Client: The target is a thioredoxin-like fold domain-containing protein from Archaea: MRVSNDVLREIEITFFFTPDCESCEEVYEFIEENLERISTEIGVKVTLKPIEVFSHLSIAEELGIVAVPSILIGKRMIIGSKEKSELIDEIKEAIKEVVESE

The starting design is an 83-residue minibinder: NSSRARVYSVDERENSFIIETEDGVRVLVRKLDDGRYAAFLLLDEGEPIEAVEYVRRVAERVVESGELDFDTVRDRIVERFNQ

Computed backbone of the complex, before any changes:
């Protein structure tokens, strides 16, 4: 429920990938297809930002990323290509954690 | 018995190669423009991470071997796998 003067929060999902990763493409497309549904269910605006790891090695090293795909939401890192239903559920939980922590 | 590895593919235009173990674990290695090497584990859909220590060792050594040429880094990584 929205109260007056509320603005939808904006939560960014950062998606780490490489060009030589077929599962990365599949997972990215799956998340992208579900963004509006997740946004509506939680009541926030969810965006998806792809980062190619070889072009952004300092970021990957700082975050300890050694495998792709990897997904960052707030401080929570989701590593690997889980089954799609499990992935969406974990993404939702990570987004809720960010919303609750302010 | 440790899992053995081989070169799965080489892309000379991108200065990259993929190593694959007998268990199907794939690691992409690329030589960067500044001469360093970087590596990432390529995970399949629905497959859990089983080789954390392996991935970390490969990535660390490839980064540390940035002074070595492409063929030498490739051969050294495979050699370490097969020890």
């Amino acid at each position: 429920m929205r109260v007056s003067n509320d603005v939808l929060r904006e939560i960014e999902i950062t998606f780490f990938f490489t060009p030589d990763c077929e599962s990365c493409e599949e997972v990215y497309e799956f998340i992208e297809e579900n963004l509006e549904r997740i946004s509506t269910e939680i009541g926030v605006k969810v965006t998806l930002k792809p980062i190619e790891v070889f072009s952004h090695l300092s970021i990957a090293e700082e975050l300890g990323i050694v495998a792709v795909p990897s997904i960052l939401i707030g401080k929570r890192m989701i590593i690997g290509s889980k089954e799609k239903s499990e992935l969406i559920d974990e993404i939702k939980e990570a987004i809720k954690e960010v919303v609750e922590s302010e | 018995n440790s899992s053995r590895a081989r070169v799965y593919s080489v892309d000379e235009r991108e200065n990259s190669f993929i190593i694959e173990t007998e268990d199907g674990v794939r690691v992409l290695v690329r030589k960067l423009d500044d001469g360093r090497y970087a590596a990432f584990l390529l995970l399949d859909e629905g497959e859990p991470i089983e080789a954390v220590e392996y991935v970390r060792r490969v990535a660390e050594r490839v980064v540390e071997s940035g002074e070595l040429d492409f063929d030498t880094v490739r051969d050294r990584i495979v050699e370490r796998f097969n020890q």

Where does it sit?

Consultant: The binder's fourth strand and following loop pair with the target backbone at Val66 and Val68. Binder Phe40 lies against a hydrophobic patch formed by target Val53, Phe54, Leu57, Ala60, Ile65 and Val66, with the acidic Asp20 and Glu61 on its flanks. All structures and outcomes here are computed, not measured. Each mutant is compared with the baseline, the best design so far.

Client: What do S16D, E45D and G46Y do? Binder Ser16 has no steady contact, while in the loop Glu45 grazes target Ser81, Lys82 and Lys84, and Gly46 hydrogen-bonds to Ser81 through the backbone.

Consultant: The mutant ranks worse. Tyr46 loses that bond, and Asp16 brings negative charge near target Asp20. Either could be responsible.

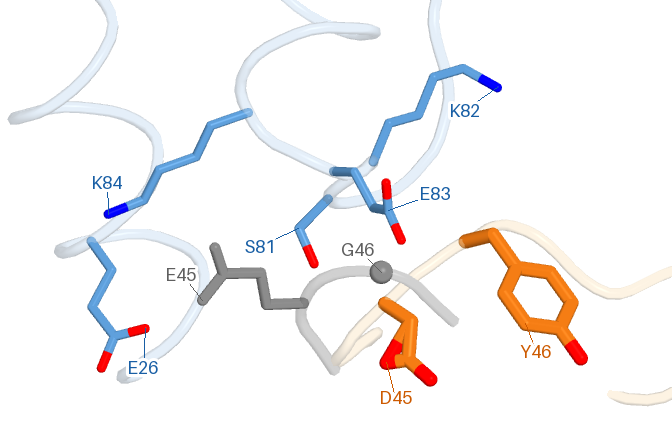
E45D and G46Y near target Ser81, Lys82 and Lys84, with old side chains gray, new ones orange and target residues blue. Only one of the repeated predictions is pictured each time, with dashes for its possible hydrogen bonds; the text follows the consensus of the predictions, so the two can differ.

Client: And I19V, I49D and R76L? Only binder Ile49, in the first helix, reaches the target, brushing Ile79.

Consultant: The ranking is essentially unchanged, so the baseline stays. Asp49 loses that light touch, and the bridge to target Asp20 passes from binder Arg30 to Arg13, which may compensate.

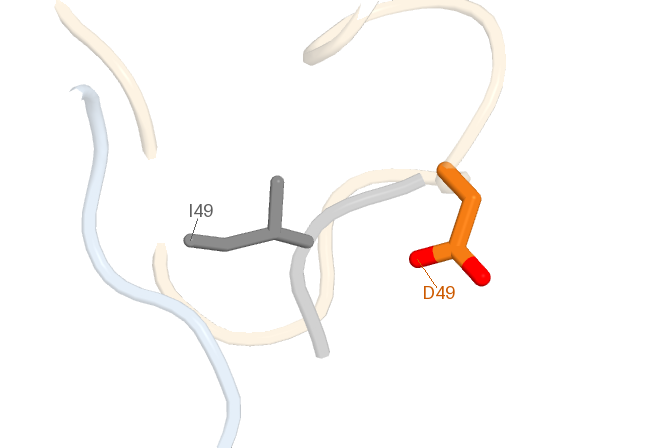
I49D, with the old binder overlaid on the new pose and no target residue close enough to draw.

Client: What about D11T in the first strand, with V58I and V63K in the first helix? None of the old residues has a steady target contact.

Consultant: This is a better predicted binder and becomes the baseline. The new residues make no steady contacts either, so the interface doesn't explain the gain.

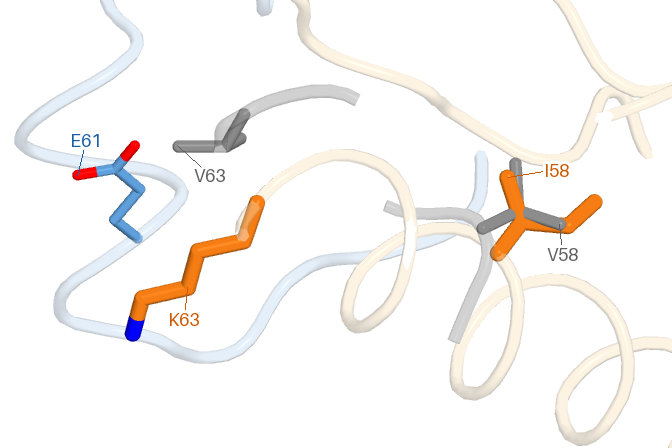
V63K and V58I, shown with target Glu61.

Client: Next come A38M, L42T and D44S. Binder Ala38 rests against target Phe54 and Leu57, Leu42 skims the region around Cys21, and Asp44 hydrogen-bonds to Ser81.

Consultant: They rank far worse, and no reliable pose emerges. Methionine may be too bulky for alanine's place, though the other substitutions could contribute.

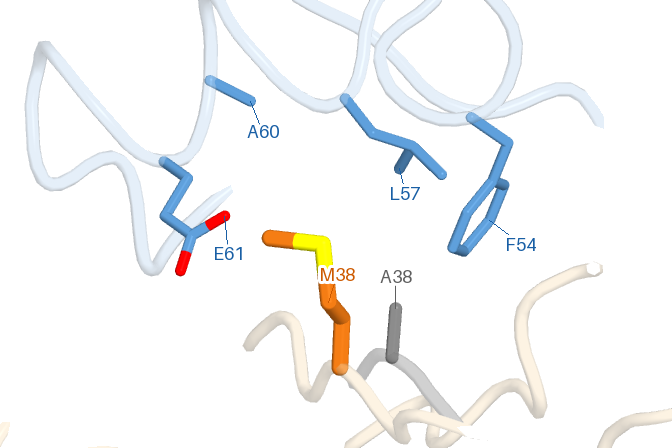
A38M beside target Phe54, Leu57, Ala60 and Glu61.

Client: How about L28W, A38G and A39R? Besides Ala38's packing, binder Leu28 in the third strand contacts target Thr18 and Phe54, and Ala39 grazes Val66.

Consultant: Binding is predicted to weaken sharply, again without a trustworthy pose. Tryptophan could crowd the interface, while glycine removes a packing methyl group and tends to loosen strands.

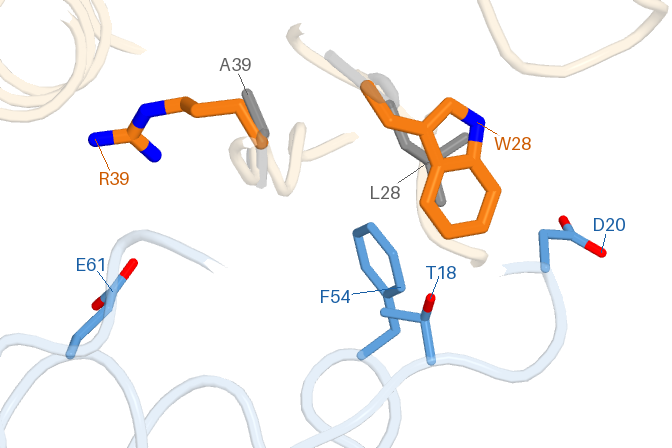
L28W and A39R with target Thr18, Asp20, Phe54 and Glu61.

Client: Suppose L28K and A38S accompany F40M, which replaces the ring on the hydrophobic patch?

Consultant: That ranks about level, and isn't kept. Binder Lys28 hydrogen-bonds to target Thr18 and the Pro19 backbone and forms a salt bridge with Asp20. Ser38 packs as alanine did. Met40 trades target Leu57 and Ala60 for Ala67 and Val68, so polar gains may offset poorer packing.

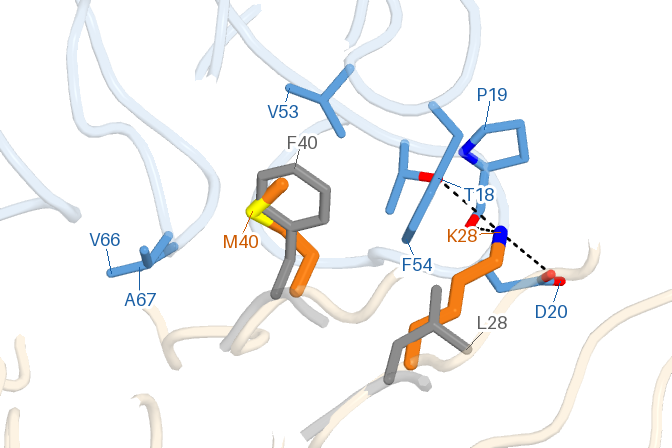
F40M and L28K among target Thr18, Pro19, Asp20, Val53, Phe54 and Val66.

Client: And F40M with just A39R, at the neighbor that grazes target Val66?

Consultant: The pair is predicted to destabilize the complex. Binder Arg39 adds no contact, Met40 misses target Phe54, Leu57 and Ala60, and the binder's loop loses hydrogen bonds to Ser81. A flexible chain probably covers this patch less well than a ring, although F40M isn't isolated.

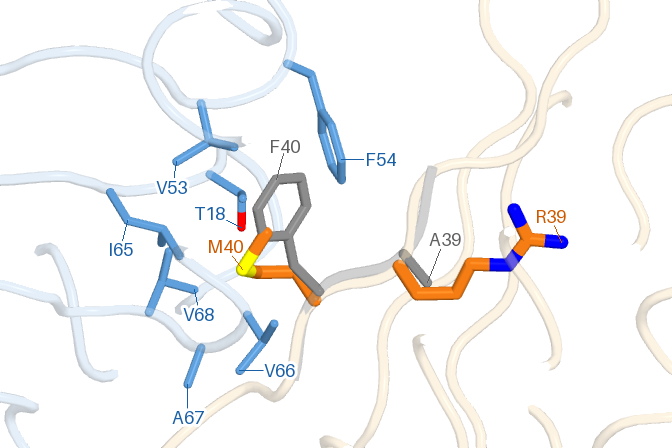
F40M and A39R with target Val53, Phe54, Ile65 and Val66.

Client: What of D23K and L68K in loops, plus R76L in the second helix? None of these positions steadily touches the target.

Consultant: The mutant ranks better, and all three carry forward. They remain off the interface. Added positive charge might suit this acidic target, but no new contact demonstrates that.

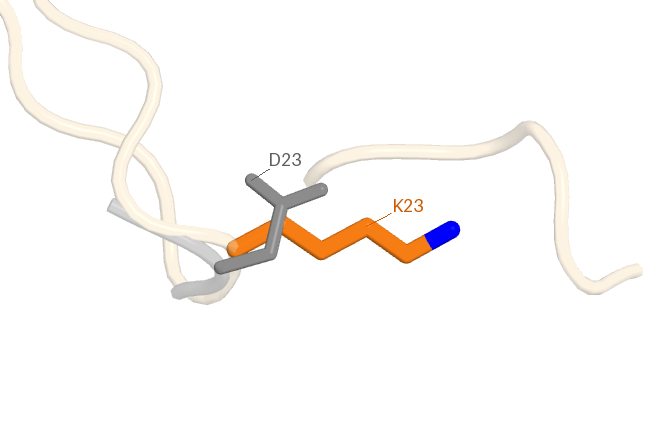
D23K, with no target residue near enough to draw.

Client: Now R30L, L41R and V55L. Binder Arg30 bridges to target Asp20 and lies against Phe54. Leu41 pairs with the Val66 and Val68 backbone and contacts Ala67, while Val55 brushes Val66.

Consultant: The result is a far poorer predicted binder. The backbone pairing survives and Leu55 packs against target Val66, but Leu30 cannot form the salt bridge, and Arg41 puts charge beside nonpolar Ala67. Both are plausible costs.

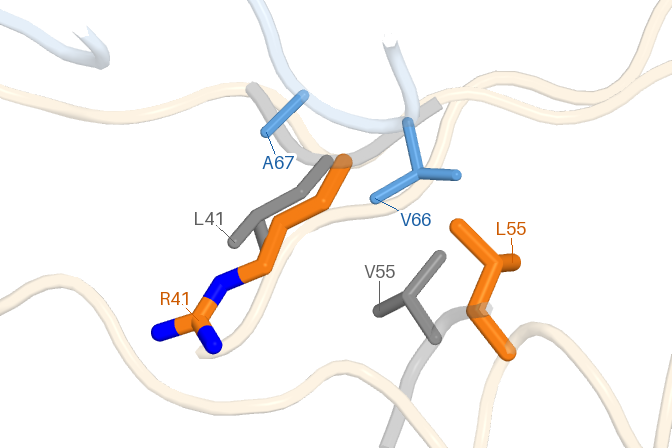
L41R and V55L next to target Val66 and Ala67.

Client: What happens with L32R and K63H? Binder Leu32 touches target Leu57, and in this baseline Lys63 forms a salt bridge with Glu61.

Consultant: Predicted binding hardly moves, and the baseline stands. Arg32 keeps the Leu57 contact and takes over the Glu61 bridge that His63 gives up, which looks like an even exchange.

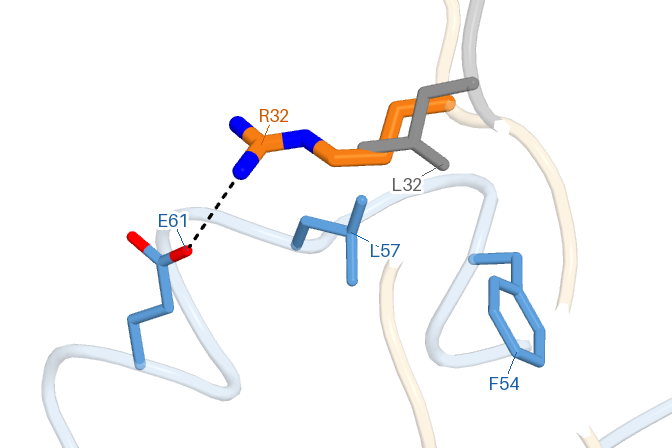
L32R near target Phe54, Leu57 and Glu61.

Client: Consider R30Q, L43I and R56F. Arg30 has its Asp20 bridge, binder Leu43 lies against target Ala67, Ile79 and Gly80, and Arg56 contacts Val66 and hydrogen-bonds to the Gly64 backbone.

Consultant: Together they are predicted to weaken binding. Each gives something up: Gln30 the bridge, Ile43 the Ile79 contact, and Phe56 the hydrogen bond. Their shares can't be separated.

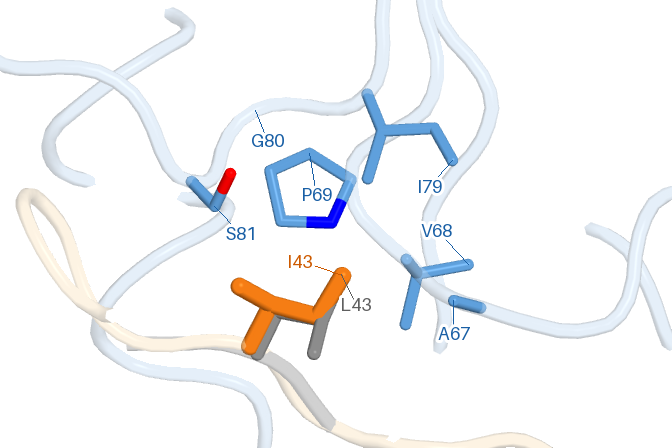
L43I with target Ala67, Val68, Ile79 and Gly80.

Client: And L28A, L41D and L42F? Binder Leu28 now touches target Asp20 and Phe54, Leu41 sits against Ala67, and Leu42 only skims Thr18, Asp20, Cys21 and Val68.

Consultant: This mutant ranks much worse. Phe42 packs against all those neighbors, but Ala28 and Arg30 both lose target Asp20. Asp41 keeps the backbone pairing, yet its charge probably suits that nonpolar spot poorly.

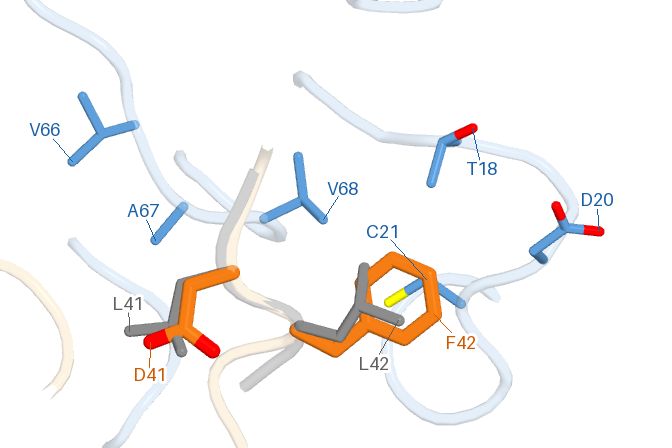
L41D and L42F with target Thr18, Asp20, Cys21, Ala67 and Val68.

Client: What about E14P in a loop, with R26E and V29A in the third strand? None of the old residues has a steady target contact.

Consultant: They are predicted to stabilize the complex and join the baseline. None gains a contact, though binder Lys63 now packs against target Glu61. An indirect effect, such as proline stiffening the loop, is only a guess.

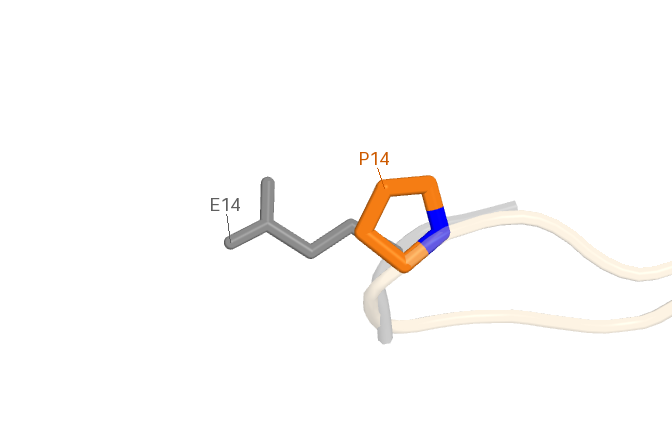
E14P, with no target residue within drawing range.

Client: How does F40M fare with V52P? Phe40 covers the patch, and binder Val52 lightly touches target Val66, Ala67 and Ile79.

Consultant: It ranks far worse. Met40 again misses target Leu57 and Ala60, and Pro52 has no steady contact. Since F40M appears in milder outcomes too, proline disturbing the first helix is a likely contributor.

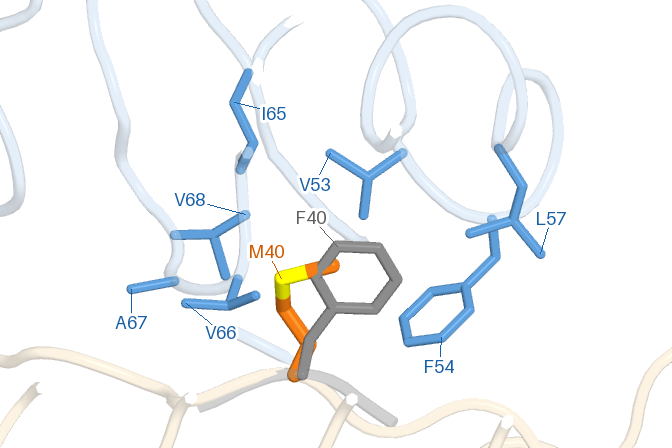
F40M against target Val53, Phe54, Leu57, Ile65 and Val66.

Client: And L41M with E45D? Binder Leu41 is in the paired strand beside target Ala67, and Glu45 brushes Ser23 and the stretch from Ser81 to Lys84.

Consultant: Binding is predicted to strengthen, making this the baseline. Met41 keeps leucine's contacts, Asp45 only grazes Ser81, and binder Ile49 now packs against target Ile79. Unbranched methionine may let the surfaces settle together, but both substitutions could matter.

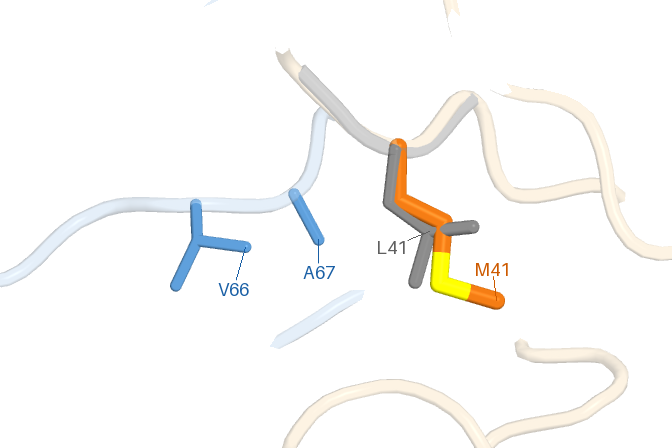
L41M beside target Val66 and Ala67.

Client: What if M41L restores leucine beside target Ala67, along with E12D and E60R, where the binder has no steady contacts?

Consultant: That gives a much poorer predicted binder. Leu41 keeps the pairing, but binder Ile49 loses its packing on target Ile79. The other two stay off the interface, and the contacts hardly explain so large a drop.

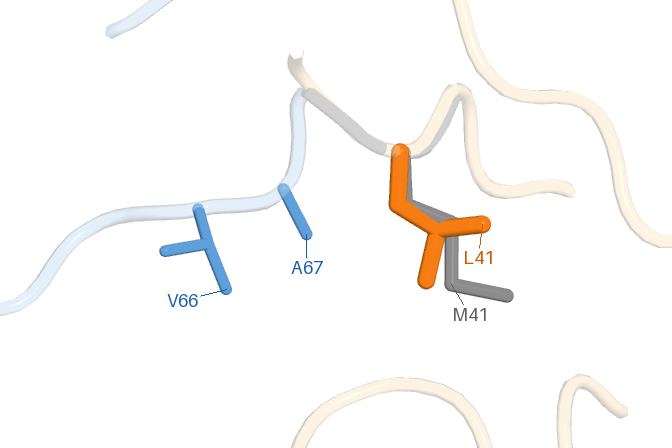
M41L with target Val66 and Ala67.

Client: And the same M41L with R4I and T72R, also at positions without steady contacts?

Consultant: It ranks worse. The contacts are essentially unchanged, so they offer no explanation.

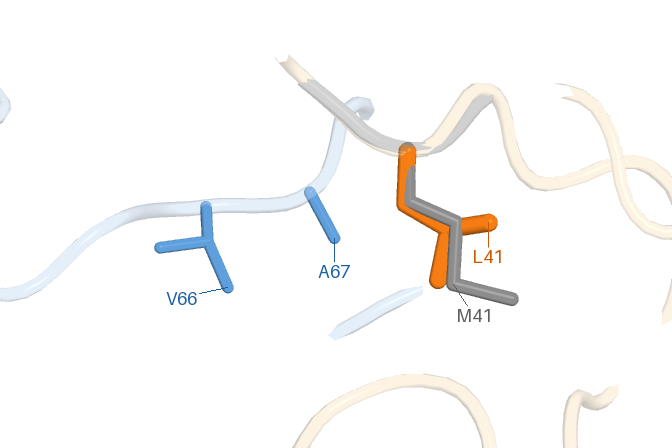
M41L shown alongside target Val66 and Ala67.

Client: What about M41L with D44S? In this baseline, binder Asp44 only brushes target Ser23 and Ser81.

Consultant: The complex is predicted to be less stable. Ser44 gains a backbone hydrogen bond to Ser81, but Ile49 again loses its packing on target Ile79. Every return to leucine ranks worse, which suggests methionine is preferred, though the substitution never appears alone.

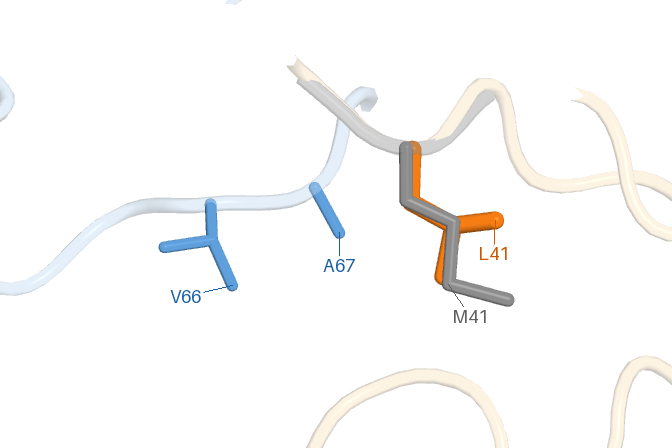
M41L next to target Val66 and Ala67.

Client: Which design comes out best overall?

Consultant: The one carrying D11T, E14P, D23K, R26E, V29A, L41M, E45D, V58I, V63K, L68K and R76L. It ranks far better than the start, with a confidently predicted interface. Its sequence is: NSSRARVYSVTERPNSFIIETEKGVEVLARKLDDGRYAAFMLLDDGEPIEAVEYVRRIAERVKESGEKDFDTVRDLIVERFNQ

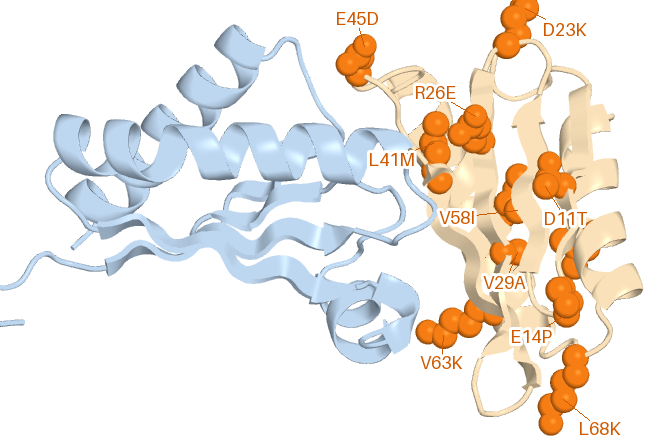
The final complex, with the target pale blue, the binder pale orange and side chains that differ from the start as orange spheres.

Client: So what does this target want from a binder?

Consultant: The predictions favor backbone pairing from binder positions 41 and 43 to target Val66 and Val68, with Gly46 bonding to Ser81. Around that, they favor Phe40 on the hydrophobic patch, a small residue such as alanine at 38, methionine at 41 beside Ala67, and Leu43 and Ile49 against Ile79. Binder Leu28 and Leu32 cover target Phe54 and Leu57.

At the rim they favor positive side chains: binder Arg13 and Arg30 for target Asp20, Arg30 also for Glu52, Lys63 for Glu61, and Arg56 for the Gly64 backbone. Which residue supplies a salt bridge seems flexible.

They lean against charge at binder position 41, bulk or glycine at 38, acid near target Asp20, replacing Gly46, and proline at 52. These lessons are inferences from grouped substitutions, and several predicted gains come from positions with no steady target contact.